Designing a minibinder against a DUF3224 protein

An arginine at the end of a strand marks this site on a bacterial DUF3224 domain-containing protein, offering a binder both a charged side chain and a backbone open to hydrogen bonds. Beside it lies a sheet bearing methionines, leucines and a tyrosine. Our binder has 64 residues and meets this surface with two helices. Every structure and binding outcome here is computed, and none has been measured.

The target sequence: MSKTISGSFEVKLQPLESSAQDPLMGRMSIDKSFTGPLEGSSKGEMLTARTAVDSTAGYVAIEKFSGILEGKKGGFVLQHFGIMSGGNNRLILEVLPDSGTDELMGISGKMEIKRDRGHHYDFHYDLI

The starting binder, our first working design: NELTEEQKEELKELMKEVMEEMKEDAKVIIKKAKEKKESAEEVARKIIQMIFAKLILVKLEYKP

Modelled complex:
Amino acid sequence: MSKTISGSFEVKLQPLESSAQDPLMGRMSIDKSFTGPLEGSSKGEMLTARTAVDSTAGYVAIEKFSGILEGKKGGFVLQHFGIMSGGNNRLILEVLPDSGTDELMGISGKMEIKRDRGHHYDFHYDLI
Amino acid sequence: NELTEEQKEELKELMKEVMEEMKEDAKVIIKKAKEKKESAEEVARKIIQMIFAKLILVKLEYKP
């Protein structure tokens, strides 16, 4: 039975060394703190890319959550895919199948992120 | 189309929020750079990289 929950998070980004050695590419660490029905923290990494067109950029990321989801303890991995190109923006965050641990084993889902006086999530998930 | 007054106020508040986040992340970058004795050029490059990453996220996450 799928569920939808909402809450907030804080995020901190720090630059990491990138093997690309290209000023149009970047690598960042991600550290998040989640509040609400999803409560805990995550750590991950983000890869960014720019082009000669100022309005075009993209990123991918992977982060591992650890904490509590609606009273259930465990973790899971989220994968990010983001592209902005001439007003055609796409942002996809999905749970990596088989990444759930402990009470979150079998979790699947996707997350919507909104920025409106802070960072907010809508998490749509299923737990077998 | 032109932004409404409400949308302009939302963007002002968003930019204040983003700048505060950038300041906090930059403090850590500068602190680590002092510990590693990195050049001013390297510090500037790292701060610009962080700013760019933050702006990508803002543009993808903000839904007017």
């Amino acid at each position: 039975m799928s569920k939808t929950i909402s809450g907030s998070f804080e995020v901190k980004l720090q630059p990491l060394e990138s093997s690309a050695q290209d000023p149009l590419m970047g690598r960042m660490s991600i550290d998040k703190s989640f509040t609400g029905p999803l409560e805990g923290s995550s750590k991950g990494e983000m890869l960014t890319a720019r082009t000669a067109v100022d309005s075009t950029a993209g990123y991918v990321a992977i982060e591992k959550f650890s904490g509590i989801l609606e009273g259930k303890k465990g973790g899971f991995v989220l994968q990010h895919f983001g592209i902005m190109s001439g007003g055609n923006n796409r942002l996809i965050l999905e749970v990596l199948p088989d990444s759930g641990t402990d009470e979150l084993m079998g979790i699947s889902g996707k997350m919507e992120i909104k920025r409106d006086r802070g960072h907010h999530y809508d998490f749509h998930y299923d737990l077998i | 189309n032109e932004l409404t007054e409400e949308q302009k106020e939302e963007l002002k508040e968003l930019m204040k929020e983003v700048m505060e986040e950038m300041k906090e992340d930059a403090k850590v970058i500068i602190k680590k750079a002092k510990e590693k004795k990195e050049s001013a050029e390297e510090v500037a490059r790292k701060i610009i990289q962080m700013i760019f990453a933050k702006l990508i996220l803002v543009k993808l996450e903000y839904k007017p």

Should we expect L57I and L60M, in the binder's second helix, to leave binding intact or change it?

Result: Leave it intact, by prediction. I57 keeps target M46 and trades target Y59 for L13, while M60 covers much the same patch as leucine did. Both positions seem to tolerate a similar hydrophobic side chain. The working design stays as it is.

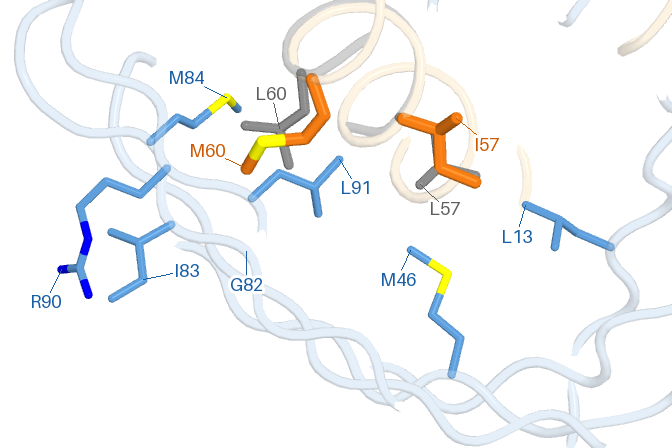
L60M and L57I, with old side chains gray, new ones orange and target residues, including L13, M46, M84 and L91, blue. Dashes in these pictures mark polar contacts in a single prediction; a bond that most other predictions lack is treated as absent in the text.

Do V58R and K59N, late in the second helix, raise, lower or preserve binding?

Result: They lower predicted binding. R58 only grazes the target, and N59 adds hydrogen bonds to target N89. On the first helix, however, binder E21 loses its bonds to target R115 and H119, which may outweigh that gain. Neither replacement is kept.

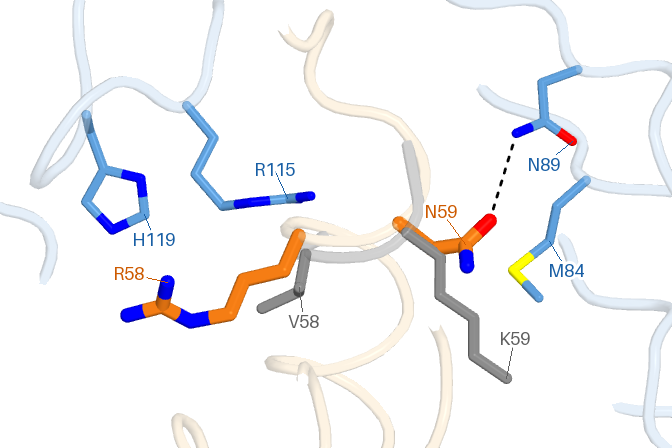
K59N and V58R with target M84, N89, R115 and H119.

Do K59R and E61T, at the end of the second helix, favour or disfavour binding?

Result: They favour it in the model. R59 keeps lysine's contact with target M84 and hydrogen bonds to the backbone of target D54 and S55, a job suited to arginine's several donors. T61 gives up a hydrogen bond to target H119, adds packing on target K114 and retains the backbone bond to target R115. Either could be responsible, and both enter the working design.

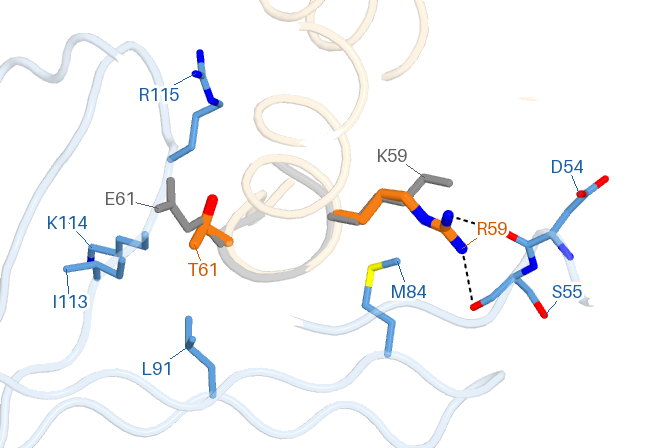
E61T and K59R with target D54, S55, M84, I113, K114 and R115.

What is the binding outcome of M50F, L57F and L60S in the second helix, with K63R in the tail beyond it?

Result: A large predicted reduction. F57 leaves target M46 and Y59 for another patch, and the small, polar S60 holds only target M84 and L91. F50 scarcely meets target M28, and R63 loses the backbone bond to target R115. The damage may be shared, and all four are dropped.

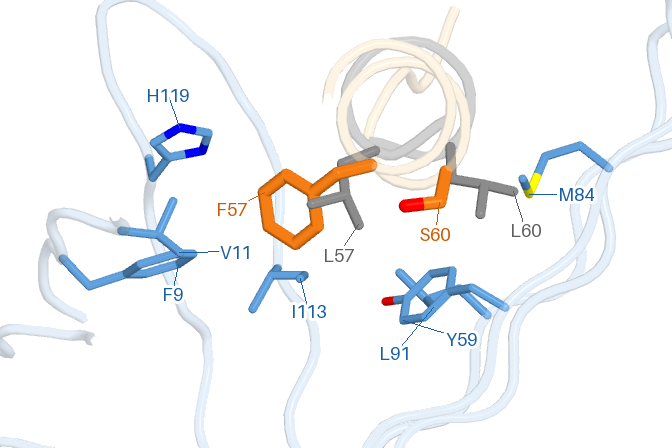
L60S and L57F with target F9, V11, Y59, M84 and L91.

Do E10K in the binder's first helix and K54H in its second affect how it binds?

Result: They seem to: predicted binding improves. H54 rests against target L13, which lysine only brushed. Binder position 10, formerly without steady contact, now just reaches target D116, where a positive charge should be more welcome than a negative one. Their effects cannot be separated, and both are carried forward.

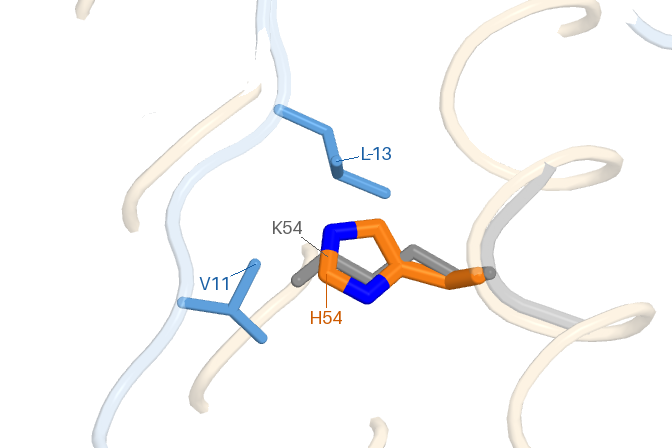
K54H with target V11 and L13.

After K10F and I29Y in the first helix and L57A and T61F in the second, how well does this binder bind?

Result: Far less well, the model suggests. The three aromatic rings all find target contacts, but A57 no longer reaches target M46 and Y59, and binder K63 loses its backbone bond to target R115. A gap in the hydrophobic centre is one plausible cause. The working design stands.

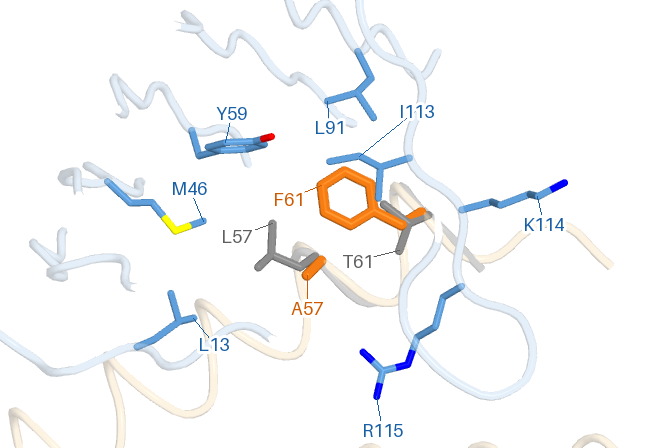
T61F and L57A with target M46, Y59, L91, I113 and R115.

Should we expect R59Y and T61Q to leave binding intact or change it?

Result: Change it, for the worse, by prediction. Y59 still lies on target M84 but lacks arginine's hydrogen bond to the target S55 backbone. Q61 loses target K114, and binder K63 lets go of target K114 and R115. This end of the binder appears less well secured, so R59 and T61 stay.

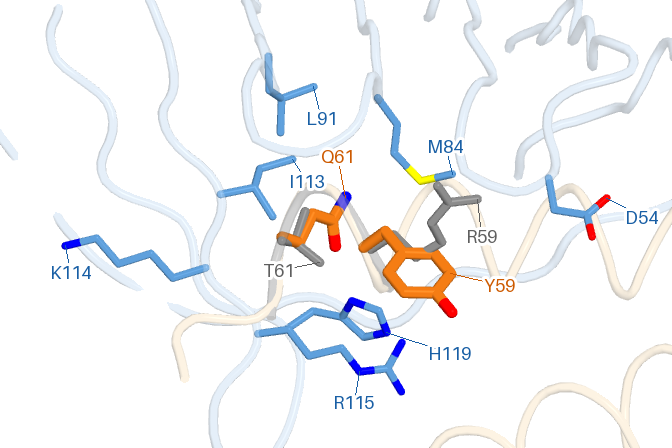
T61Q and R59Y with target D54, M84, I113, K114 and R115.

Do E21Y in the first helix and Q49Y in the second raise, lower or preserve binding?

Result: They lower predicted binding sharply. Y21 hydrogen bonds to target E10, but an uncharged ring cannot replace glutamate's salt bridge to target R115. Y49 exchanges faint contacts for packing on target P23, and binder K63 again comes loose. The missing salt bridge is a likely contributor, and both replacements are set aside.

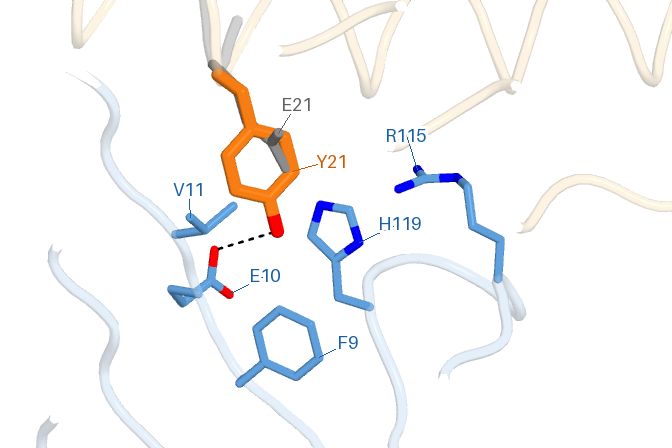
E21Y with target E10, V11, R115 and H119.

Do E17S in the binder's first helix and Y62W in its tail favour or disfavour binding?

Result: They do neither in the model. S17 swaps the salt bridge to target R115 for a hydrogen bond and also bonds to the target R117 backbone, which may compensate. W62, like the tyrosine, hardly meets the target. The working design is unchanged.

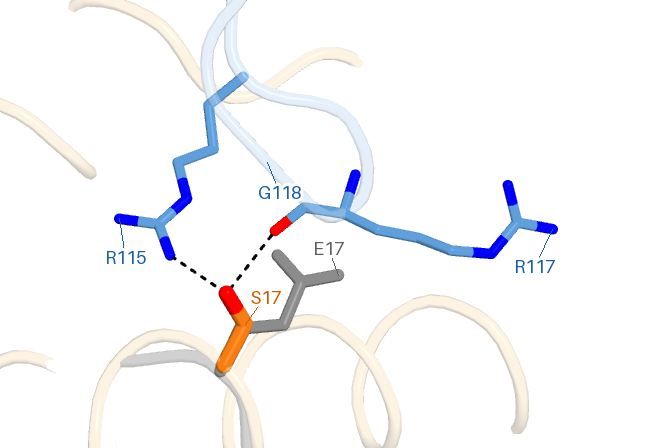
E17S with target R115, R117 and G118.

What is the binding outcome of I56W and L57W, neighbours on the second helix?

Result: A predicted reduction. W56 trades target Y59 for R50, and W57 leaves target M46 while reaching V11 and K32. Nearby, binder A53 loses target M28 and M46, suggesting that the bulky rings keep the helix from settling against the sheet. Neither is kept.

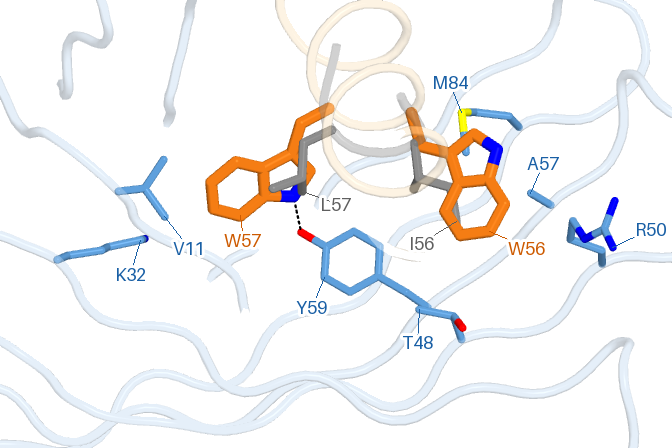
I56W and L57W with target V11, K32, T48, R50 and Y59.

Do I56F and T61F affect how the binder binds?

Result: They seem to: predicted binding weakens. F56 exchanges target T48 for G58, and F61 spreads onto target L91, R115 and H119. Binder E21 meanwhile loses its hydrogen bond to that histidine, so the new packing may come at the cost of a polar contact. We keep the working design.

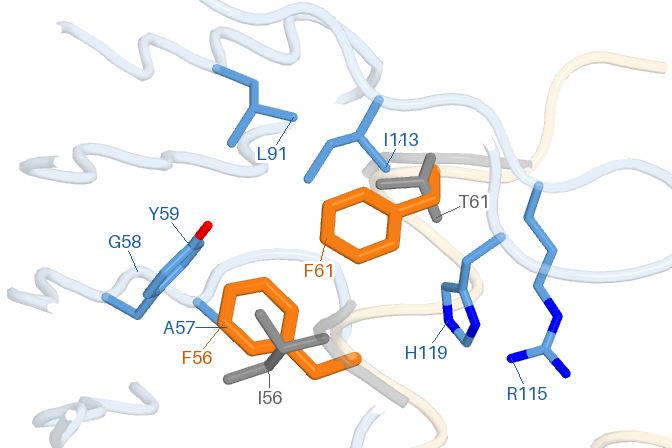
I56F and T61F with target G58, Y59, L91, R115 and H119.

After E21D in the first helix, Q49Y and T61N in the second and K63Y in the tail, how well does this binder bind?

Result: Much less well, by prediction. D21 and N61 preserve the main bonds of their predecessors, and Y49 moves to target P23. The clearest loss is at Y63, which gives up both target K114 and the backbone bond to target R115, though this design cannot isolate its cost. None of the four is kept.

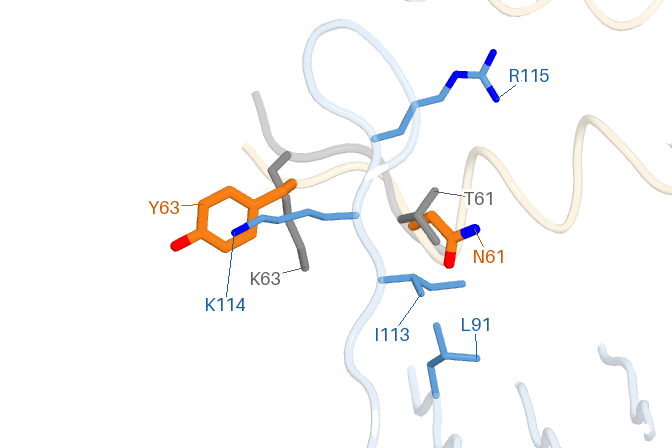
T61N and K63Y with target L91, I113, K114 and R115.

Should we expect K46M and I56M, both in the second helix, to leave binding intact or change it?

Result: Change it, much for the worse, in the model. Binder M46 loses lysine's contact with target P15, and M56 gains target G58 but loses M84. Binder L14 and E17 also shed contacts around target R115, R117 and G118. These scattered changes do not readily explain so large a fall. Both replacements are dropped.

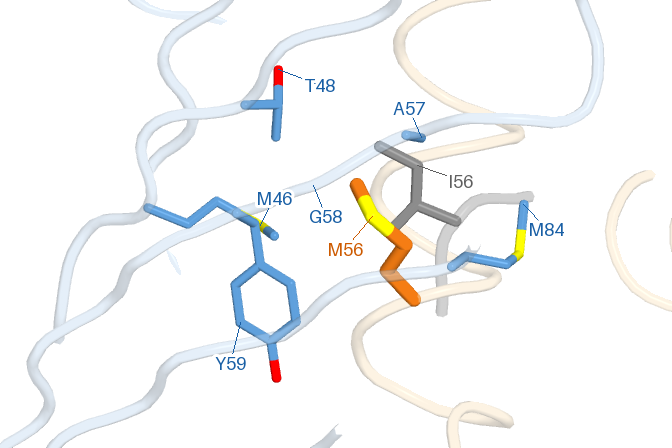
I56M with target T48, A57, G58, Y59 and M84.

Do E17Q and E21K, a turn apart on the binder's first helix, raise, lower or preserve binding?

Result: They lower predicted binding greatly. Both salt bridges to target R115 vanish, K21 pairs with target E10 instead, and binder K63 loses its hold. Since the design with S17 tolerated losing one bridge, position 21, or the loss of both together, probably matters more. The glutamates stay.

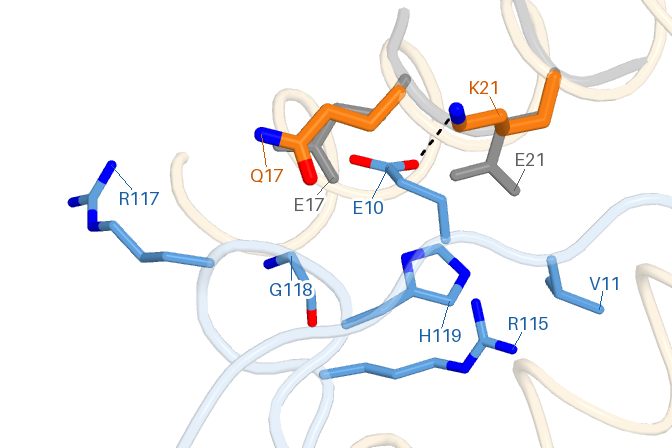
E21K and E17Q with target E10, R115, G118 and H119.

Do E17K and E21N in the first helix, with R59K and L60A in the second, favour or disfavour binding?

Result: They strongly disfavour it, by prediction. K17 and N21 turn to target E10 and H119, leaving target R115 without either salt bridge. K59 loses target S55, and the short A60 keeps only target Y59 and M84. Charge pairing and hydrophobic packing appear to suffer together, and the working design stands.

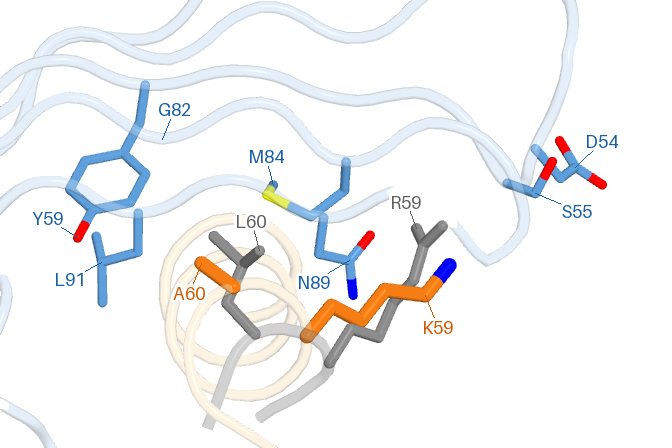
L60A and R59K with target S55, Y59, M84, N89 and L91.

What is the binding outcome of L14V, K23R and A33G in the first helix, with I56L in the second?

Result: A predicted improvement. V14 touches target D116 and R117 as well as R115. L56 trades target T48 for G58 while keeping A57, Y59 and M84, and R23 and G33 make no steady target contact. A better fit at 14 or 56 is plausible, though neither is tested alone. All four join the working design.

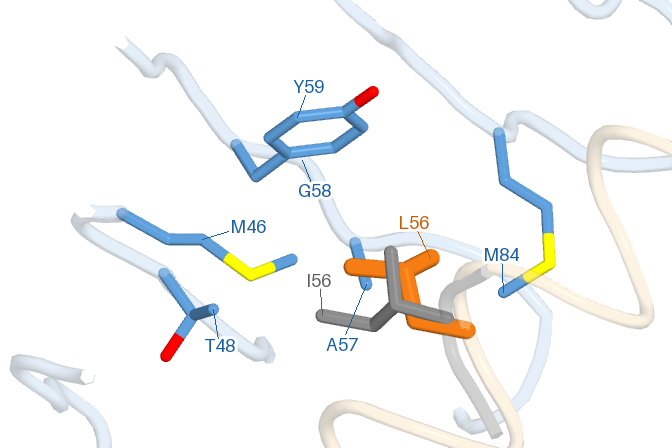
I56L with target T48, A57, G58, Y59 and M84.

Do E21I and L56E, one in each helix, affect how the binder binds?

Result: They seem to: predicted binding weakens greatly. I21 cannot make glutamate's bonds to target R115 and H119. E56 touches the same residues as leucine, but puts a charge on a largely nonpolar patch, where shedding water is probably costly. Neither is kept.

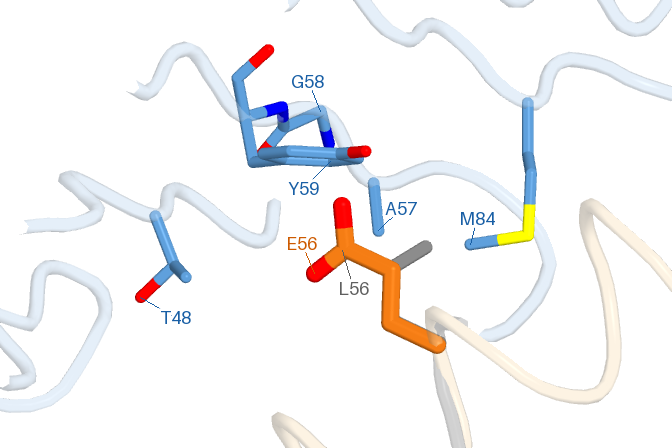
L56E with target A57, G58, Y59 and M84.

After K10N and V14E in the first helix and L56E and L57N in the second, how well does this binder bind?

Result: Far less well, by prediction. The model cannot place this binder reliably, so there are no new contacts to read. The old K10 paired with target D116, V14 lay against target R115 to R117, and the two leucines covered the patch around target Y59. Losing that charge and those hydrophobic groups together plausibly undoes the interface. All four are discarded.

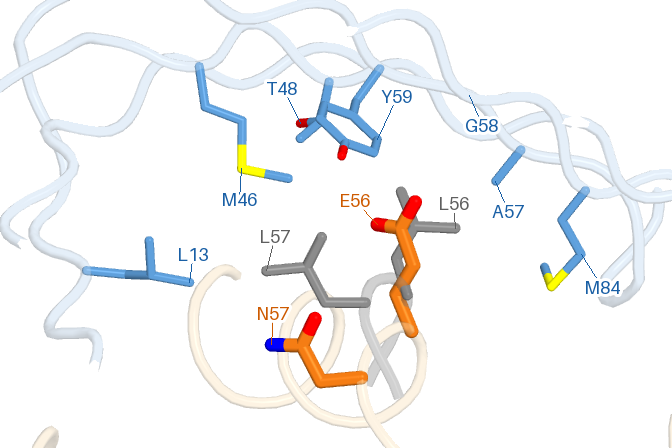
L56E and L57N, laid onto the earlier design's pose, with target M46, A57, Y59 and M84.

The best design overall carries E10K, L14V, K23R, A33G, K54H, I56L, K59R and E61T. It is predicted to bind far better than the starting binder, and its interface is modelled with confidence.

Its sequence: NELTEEQKEKLKEVMKEVMEEMREDAKVIIKKGKEKKESAEEVARKIIQMIFAHLLLVRLTYKP

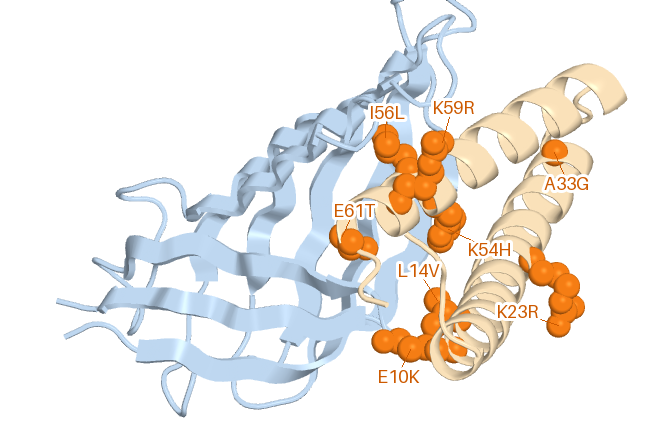
The whole final complex, with the target pale blue, the binder pale orange and side chains that differ from the start as orange spheres.

What, then, does this target want from a binder? Over the patch formed by target M46, A57, Y59 and M84, the predictions favour medium-sized aliphatic side chains at binder positions 56, 57 and 60, flanked by F52 and A53. Leucine serves at all three, and I57 with M60 is tolerated. Designs that put aromatic, very small or polar residues at those three positions fare worse, as does the one with M56, although each carries more than one replacement.

Around target R115, the predictions favour glutamate at binder position 21, which also bonds to target H119, and backbone hydrogen bonds from binder T61 and K63. Binder E17 adds a second salt bridge, but serine appears acceptable there. At the edges, the favoured design has R59 reaching target D54, H54 against target L13, and K10 and V14 at the target's D116 loop. The predictions argue against removing or reversing the charge at 21, loosening the tail from target R115, and crowding, hollowing out or charging the hydrophobic centre.